# Substitutions in a minibinder against CheD

The starting design is a 67-residue minibinder with three helices and a long loop. It lays its first two helices against the loops of its target, the probable chemoreceptor glutamine deamidase CheD from Pseudomonadota, while its own loop follows a target strand.

Target sequence: MKTPPGTVEIFLAPGEHYFGDRHTRIRTLLGSCVAISLWHPQRHLGGMCHYLLPARMRGETEELDGKYADEALHLLIGELTRAGTRLQDYECKLFGGGNMFPDRQRKTARCAADHVGRKNAQAGRDLMRRHGLRPAREDLEGAGHRNVIFDLWTGNVWVKHVVLPAAPAQCANCEGNTLCLNG

Starting design: QDVENMTLEQLEELAMQNPGDIDIYTRAENALIRRYMAENGDGIDSNDFIIPAASPEEAEEIRREAQ

Predicted starting complex, target first:
């Protein structure tokens, strides 16, 4: 994937966000974390955040922290508002929420229901619903990590999902059923 | 903590024992990802990157425009 001349490339670490324009590429690496991308189709403005957990108990005077899904989105909304745009003008997408420890989760007698990645994926879906947004693309959950490239001149988000090999599950209820029953 | 000297098993245990400490969990997870990338070469070829859930026609147009 070629970059136009003069492109600024930004790598997002966990808890960071960035808001850029048509000359921006944003990259990030996601395990259990989730990235939200926002892209303005007419202005070619947009941004991405990389959150680690759904939410926290935050005091009224405490500063926003991009580690938490609701606060990370709030920070991005601040950016787009300062640019003179509205959240509803943006195309949103969700990526990540992977399971880096699929064998350990199954050995503790829980299917993947309670792992951090699933909780983060659900938090992202809930946030979109709360803000009246319908994601244009989702690539969430599953074993392994994701490399993500967001090109603001097109709005395209490219993903490489490196799927971790896992031993066969020992919970028979999960492998043969559409409904996982466990104790 | 010194995640760079831990084995894969130690990194997994560190993460599993600290699910409520996001800084420790994330450091362990990122160290594991880096180890996995180093061991598997993490295919950096552009052909390994896709646009999830794009139609065949949309994907072809997007690839053409990306060249």
């Amino acid at each position: 994937m070629k970059t136009p001349p003069g492109t600024v490339e930004i790598f997002l670490a966990p808890g960071e966000h960035y808001f850029g324009d048509r000359h921006t590429r944003i990259r990030t690496l996601l395990g259990s974390c989730v990235a939200i991308s926002l892209w303005h189709p007419q202005r070619h403005l947009g941004g991405m955040c990389h959150y680690l957990l759904p939410a926290r108990m935050r005091g009224e005077t405490e500063e926003l922290d991009g580690k938490y899904a609701d606060e990370a989105l709030h920070l991005l909304i601040g950016e787009l508002t300062r640019a003179g745009t509205r959240l509803q003008d943006y195309e949103c997408k969700l990526f990540g929420g992977g399971n880096m420890f699929p064998d350990r989760q199954r050995k503790t007698a829980r299917c993947a229901a309670d792992h951090v990645g699933r909780k983060n994926a659900q938090a992202g879906r809930d946030l979109m619903r709360r803000h009246g947004l319908r994601p244009a693309r989702e690539d969430l959950e599953g074993a392994g990590h994701r490399n993500v490239i967001f090109d603001l001149w097109t709005g395209n988000v490219w993903v490489k999902h490196v799927v971790l090999p896992a031993a066969p599950a020992q919970c028979a209820n999960c492998e043969g059923n559409t409904l996982c029953l466990n104790g | 903590q010194d995640v760079e000297n831990m084995t894969l098993e130690q990194l997994e245990e560190l993460a599993m024992q600290n699910p409520g400490d996001i800084d420790i969990y994330t450091r362990a997870e990122n160290a594991l990802i880096r180890r996995y990338m180093a061991e598997n070469g993490d295919g950096i070829d552009s052909n390994d990157f896709i646009i999830p859930a794009a139609s065949p026609e949309e994907a072809e147009e997007i690839r053409r425009e990306a060249q």

Binder helices 1 and 2 surround target F101, and binder E29 reaches target S32. In the loop, binder F49 rests on a patch around target I149 and W158, and helix 3 also touches that tryptophan. Every structure and effect on binding described here comes from computation, not experiment.

## I22V and I50F

Binder I22, in helix 2, touches target L53, while loop residue I50 forms a backbone hydrogen bond with target V159. Do I22V and I50F raise predicted binding? They do, and this becomes the running best.

V22 touches target L52 and L53. F50 takes over F49's patch on target M1, N147, I149 and W158 to K160, and binder I51 inherits the backbone bond. The shifted loop may fit better, though either substitution could explain the gain.

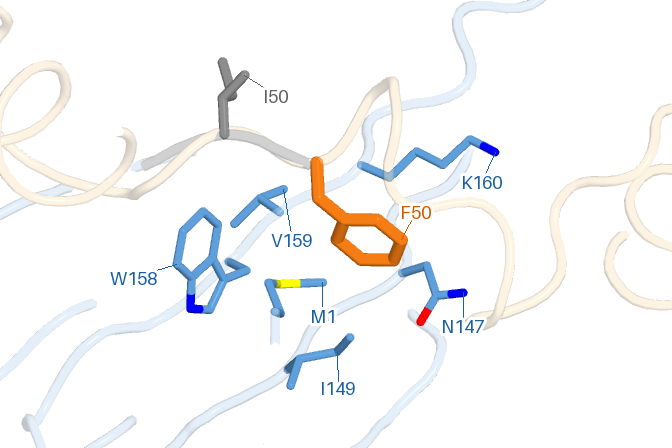
I50F, with the old side chain gray, the new one orange, and target M1, N147, I149 and W158 to K160 blue. Only one of the repeated predictions is pictured each time, with dashes for its possible hydrogen bonds; the text goes by what most predictions agree on, which may be fewer bonds.

## L32F and I44S

Binder L32, in helix 2, touches target F101, and loop residue I44 meets target R27. Is L32F with I44S a predicted improvement or a regression? Neither; it performs on par and is set aside.

F32 adds target M100 and L164, while S44 makes no lasting contact. Gains and losses may cancel.

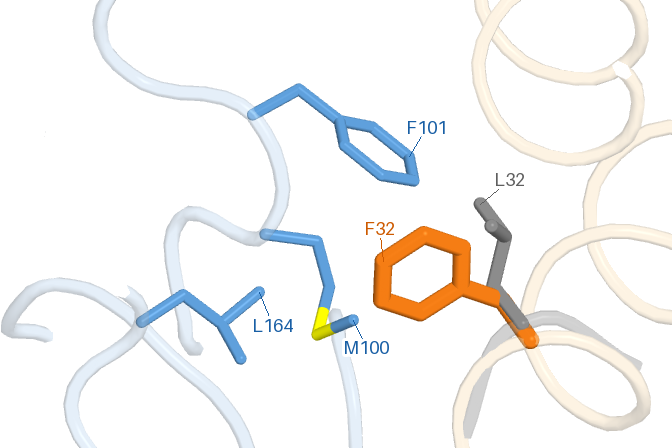
L32F beside target M100, F101 and L164.

## F49L and A54D

In the binder's loop, F49 now touches target K160, and A54's backbone hydrogen-bonds to target R137. Are F49L and A54D good or bad for predicted binding? Bad, so both are dropped.

The model cannot place this design reliably, leaving no contacts to explain the loss.

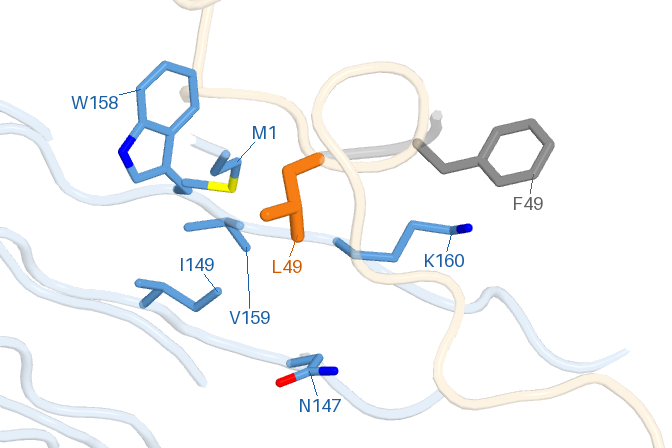
F49L with target I149, W158, K160 and their neighbors.

## A54W

Binder A54 holds target R137 through its backbone. Is A54W alone predicted to improve on the running best? No, it is a step backward.

The pose is uncertain, but the results with aspartate and tryptophan both fit a position that prefers a small side chain.

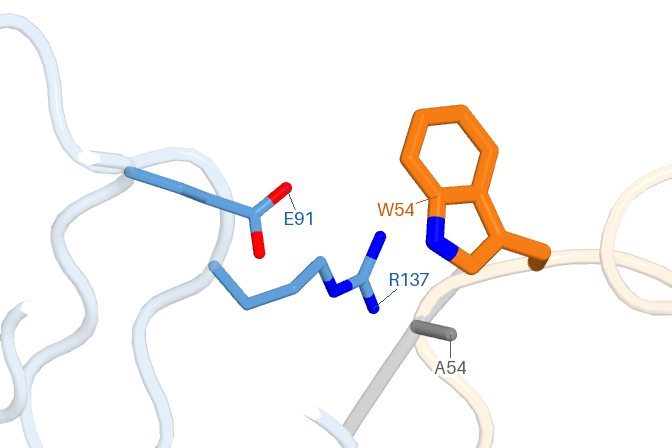
A54W laid onto the earlier pose, near target E91 and R137.

## F50N

Binder F50 covers the strand patch around target I149 and W158. Does F50N raise predicted binding? It doesn't; it lowers it.

No dependable pose emerges. A small polar amide is probably a poor replacement for a ring on this largely hydrophobic surface.

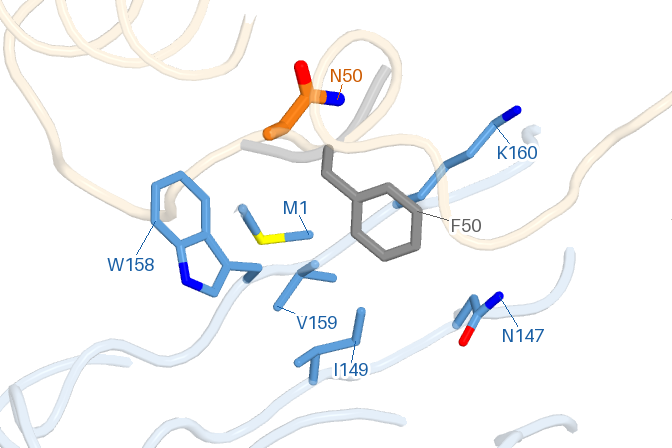
F50N at the patch around target I149 and W158.

## E29L

In helix 2, binder E29 sits against target G31, S32 and M100, hydrogen-bonding to the serine's backbone and side chain. Is E29L a predicted improvement or a regression? A large regression.

The binder's placement becomes uncertain. Leucine's side chain cannot accept hydrogen bonds, which likely explains the cost.

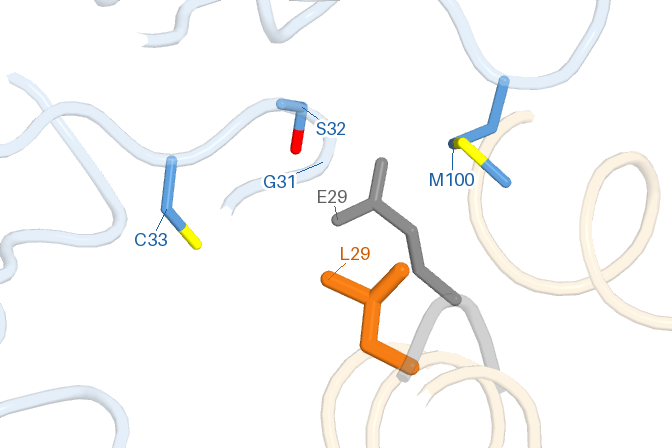
E29L laid onto the earlier pose, with target G31, S32, C33 and M100.

## I51L

Binder I51 pairs its backbone with target V159. Good or bad for predicted binding: I51L? Bad.

L51 touches target N156 and W158, but the backbone bond disappears, and binder F50 loses target V159. Isoleucine branches close to the backbone, which may favor the extended shape needed for strand pairing.

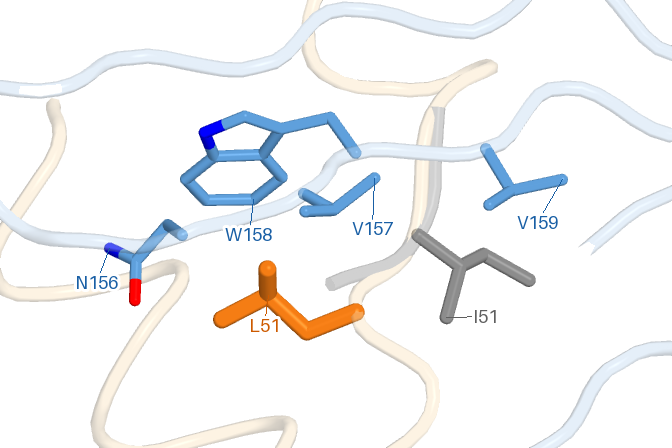
I51L alongside target N156 to V159.

## L32F, D42E and I44E

Binder L32 touches target F101. In the loop, D42 has a backbone bond to target N147 and a salt bridge with target K160, while I44 meets target R27. Are L32F, D42E and I44E together predicted to beat the running best? No, they are roughly equal to it, and none is kept.

F32 again adds target M100 and L164. E42 hydrogen-bonds to target H145 and touches K160 and V162, while E44 has no steady partner. This looks like an even trade.

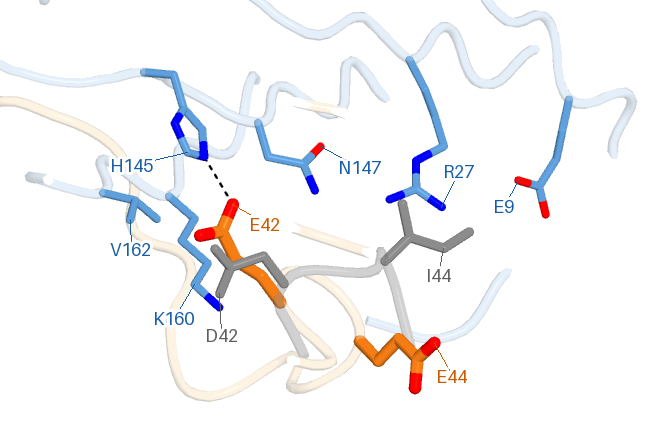
D42E and I44E with target residues including R27, H145, K160 and V162.

## T26M and E29F

In helix 2, binder T26 rests on target P14 and L52, and binder E29 bonds to target S32. Do T26M and E29F raise predicted binding? They don't; they lower it sharply.

There is no trustworthy pose. Losing glutamate's hydrogen bonds could be enough, as E29L suggests, though methionine may add to the damage.

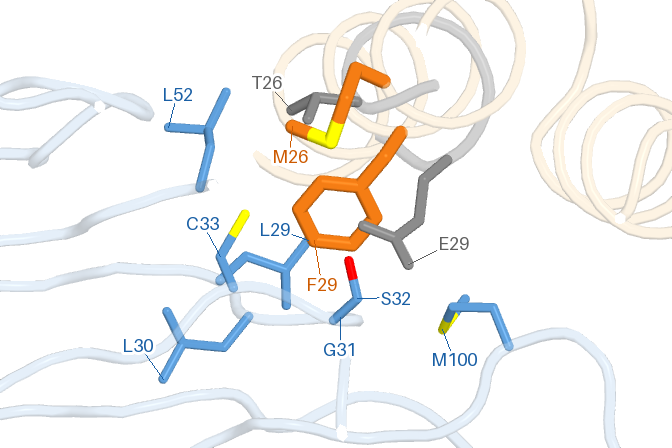
T26M and E29F near target L29 to C33, L52 and M100.

## A15G and F49V

Binder A15, in helix 1, touches target F101, and binder F49 leans on target K160. Is A15G with F49V a predicted improvement or a regression? Neither, so the running best stands.

G15 only grazes target F101, while V49 still meets the lysine. Position 49 apparently does not need a ring.

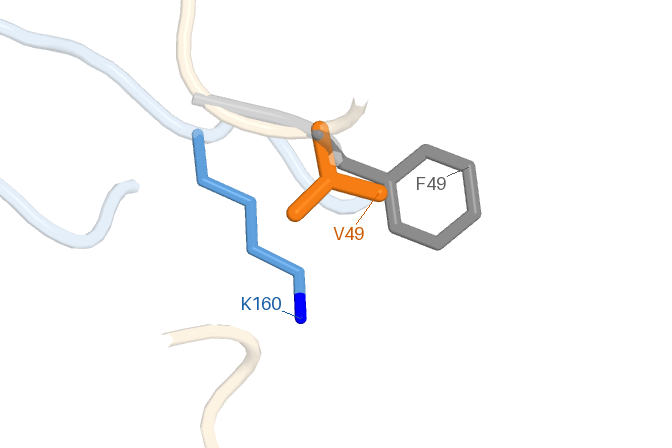
F49V beside target K160.

## I33L

Binder I33, in helix 2, nestles against target L29, M100 and H145. Is I33L good or bad for predicted binding? Neither, and isoleucine stays.

Leucine touches the same residues, suggesting that either hydrophobic shape fits here.

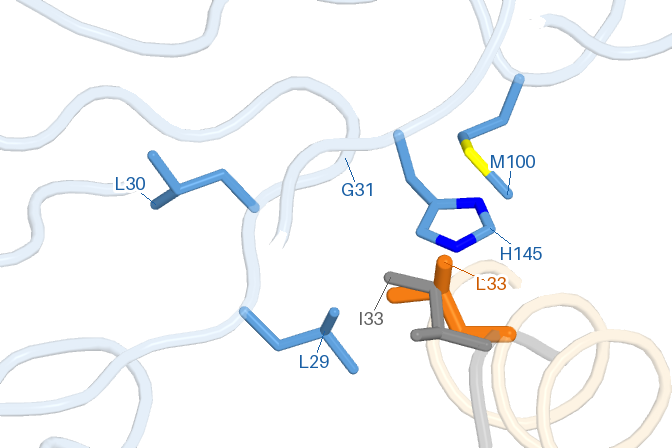
I33L among target L29 to G31, M100 and H145.

## F49D

Binder F49 lies against the positively charged target K160. Is F49D predicted to improve on the running best? Yes, and it is carried forward.

D49 keeps the contact and adds a salt bridge. A complementary charge probably suits the lysine better than a ring does.

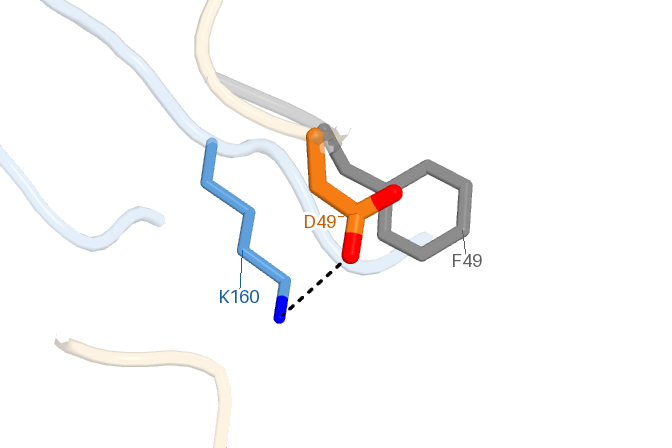
F49D next to target K160.

## N30Q

Binder N30, in helix 2, only brushes target P14. Does N30Q raise predicted binding? It does, and it joins the running best.

Q30 settles against target P14 and hydrogen-bonds to the backbone of target L29. Glutamine's extra methylene seems to bring the amide within reach.

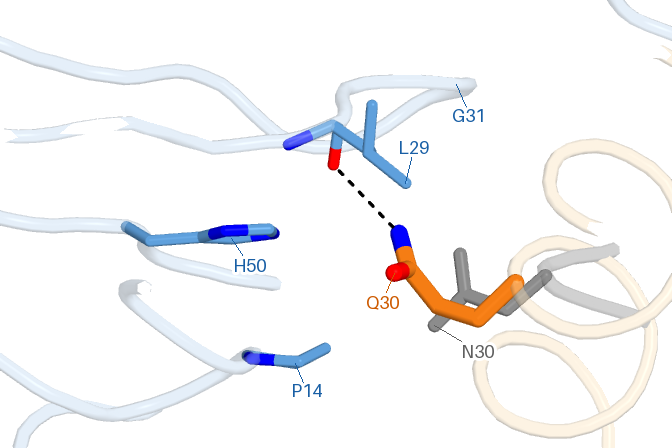
N30Q with target P14, L29, G31 and H50.

## L32Y, D42L and N47W

Binder L32 touches target F101, D42 pairs with target K160, and loop residue N47 hardly reaches target M1. Is the design with L32Y, D42L and N47W a predicted improvement or a regression? An improvement, and all three are kept.

Y32 adds target M100, L42 trades the salt bridge for contact with target V162, and W47 spreads over target M1, R25, I149 and W158. Broader packing plausibly helps, but no substitution can be credited alone.

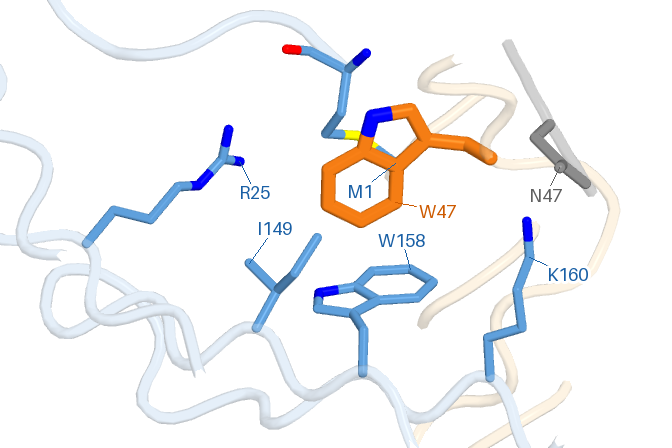
N47W with target M1, R25, I149, W158 and K160.

## I51P

Binder I51 still holds target V159, backbone to backbone. Good or bad for predicted binding: I51P? Very bad.

P51 makes no stable contact, and binder W47 loses target M1, R25 and I149. Proline lacks a backbone NH and constrains the chain, so it likely disrupts strand pairing and displaces the nearby loop.

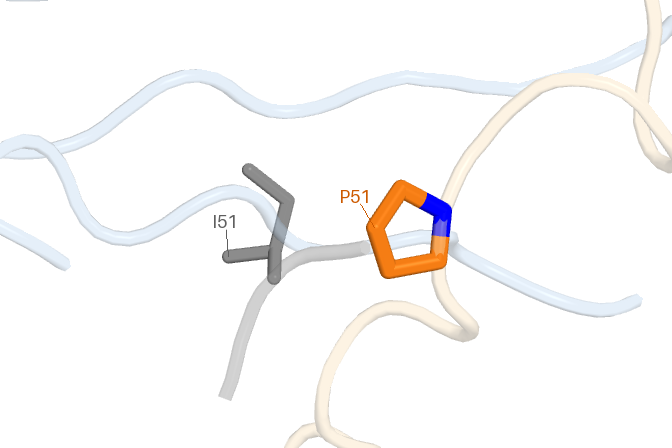
I51P, with the old binder laid onto the new pose and no target residue close enough to draw.

## T26L

Binder T26 sits against target P14 and L52. Is T26L predicted to improve on the running best? No, it is a large step backward.

L26 retains only target L52. Binder D23 loses its salt bridge to target K67, and Q30 its bond to target L29. A bulkier side chain may push helix 2 out of position, which would also fit the T26M design.

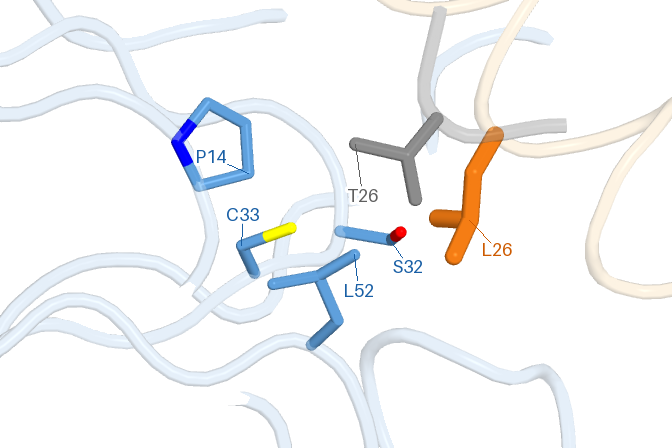
T26L near target P14, S32, C33 and L52.

## A53T

In the loop, binder A53 touches target F95, R137 and V157, and its backbone bonds to target K93 and V157. Does A53T raise predicted binding? It doesn't; it lowers it.

T53 adds hydrogen bonds to target K93, N156 and V157 but leaves F95, and binder I62 and A66 lose target W158. Fitting in threonine may cost more packing than the new bonds repay.

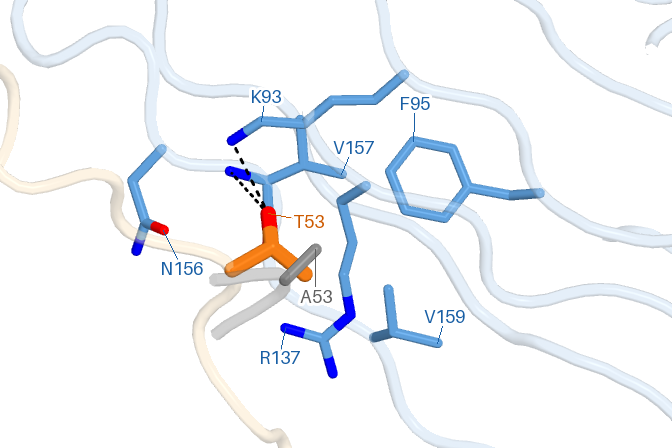
A53T among target K93, F95, R137, N156, V157 and V159.

## D45Y and I62S

Binder D45, in the loop, has no steady target partner, while I62, in helix 3, touches target N156 and W158. Is D45Y with I62S a predicted improvement or a regression? A regression.

Y45 reaches target R27, but S62 loses its hold, and binder A66 leaves target M1 and W158. Binder E58 also nears the like-charged target E91. Loosening helix 3 is a plausible cause, though the substitutions are not tested separately.

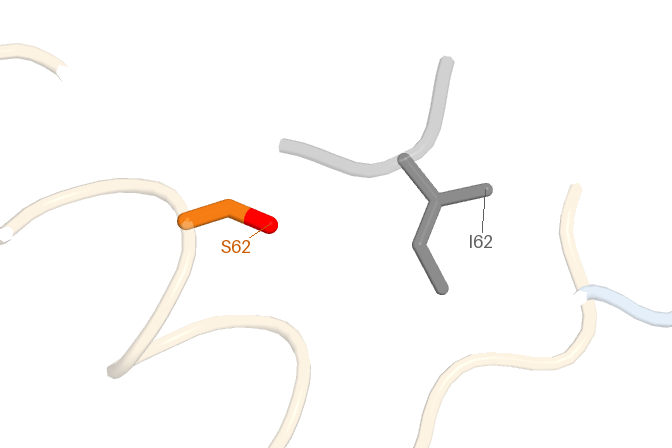
I62S, with the old binder laid onto the new pose and no target residue near enough to show.

## The combined substitutions

The best design overall carries I22V, N30Q, L32Y, D42L, N47W, F49D and I50F. It is predicted to bind far better than the start, with a confidently modelled interface.

Final design: QDVENMTLEQLEELAMQNPGDVDIYTRAEQAYIRRYMAENGLGIDSWDDFIPAASPEEAEEIRREAQ

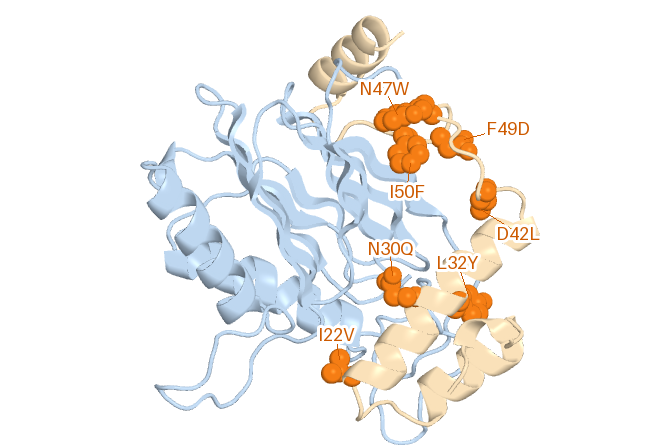
The final complex, with the target pale blue, the binder pale orange and side chains that differ from the start as orange spheres.

## What CheD wants from a binder

In binder helix 2, the predictions favor glutamate at 29 to hydrogen-bond with target S32, compact threonine at 26, and glutamine at 30 to reach the backbone of target L29. Position 33 accepts isoleucine or leucine, and 32 accommodates an aromatic ring.

In the binder's loop, they favor phenylalanine at 50 on target I149 and W158, isoleucine at 51 for strand pairing, and alanine at 53 and 54. Aspartate suits 49 beside target K160, although its salt bridge is absent from the final model. Binder V22, Y32, L42, W47 and I62 also contribute packing, but their support comes only from combined substitutions.

The predictions most strongly disfavor a hydrophobic residue at 29, extra bulk at 26 and proline at 51. They also argue against a small polar residue at 50 or larger side chains at 53 and 54, where the binder's backbone already bonds to the target.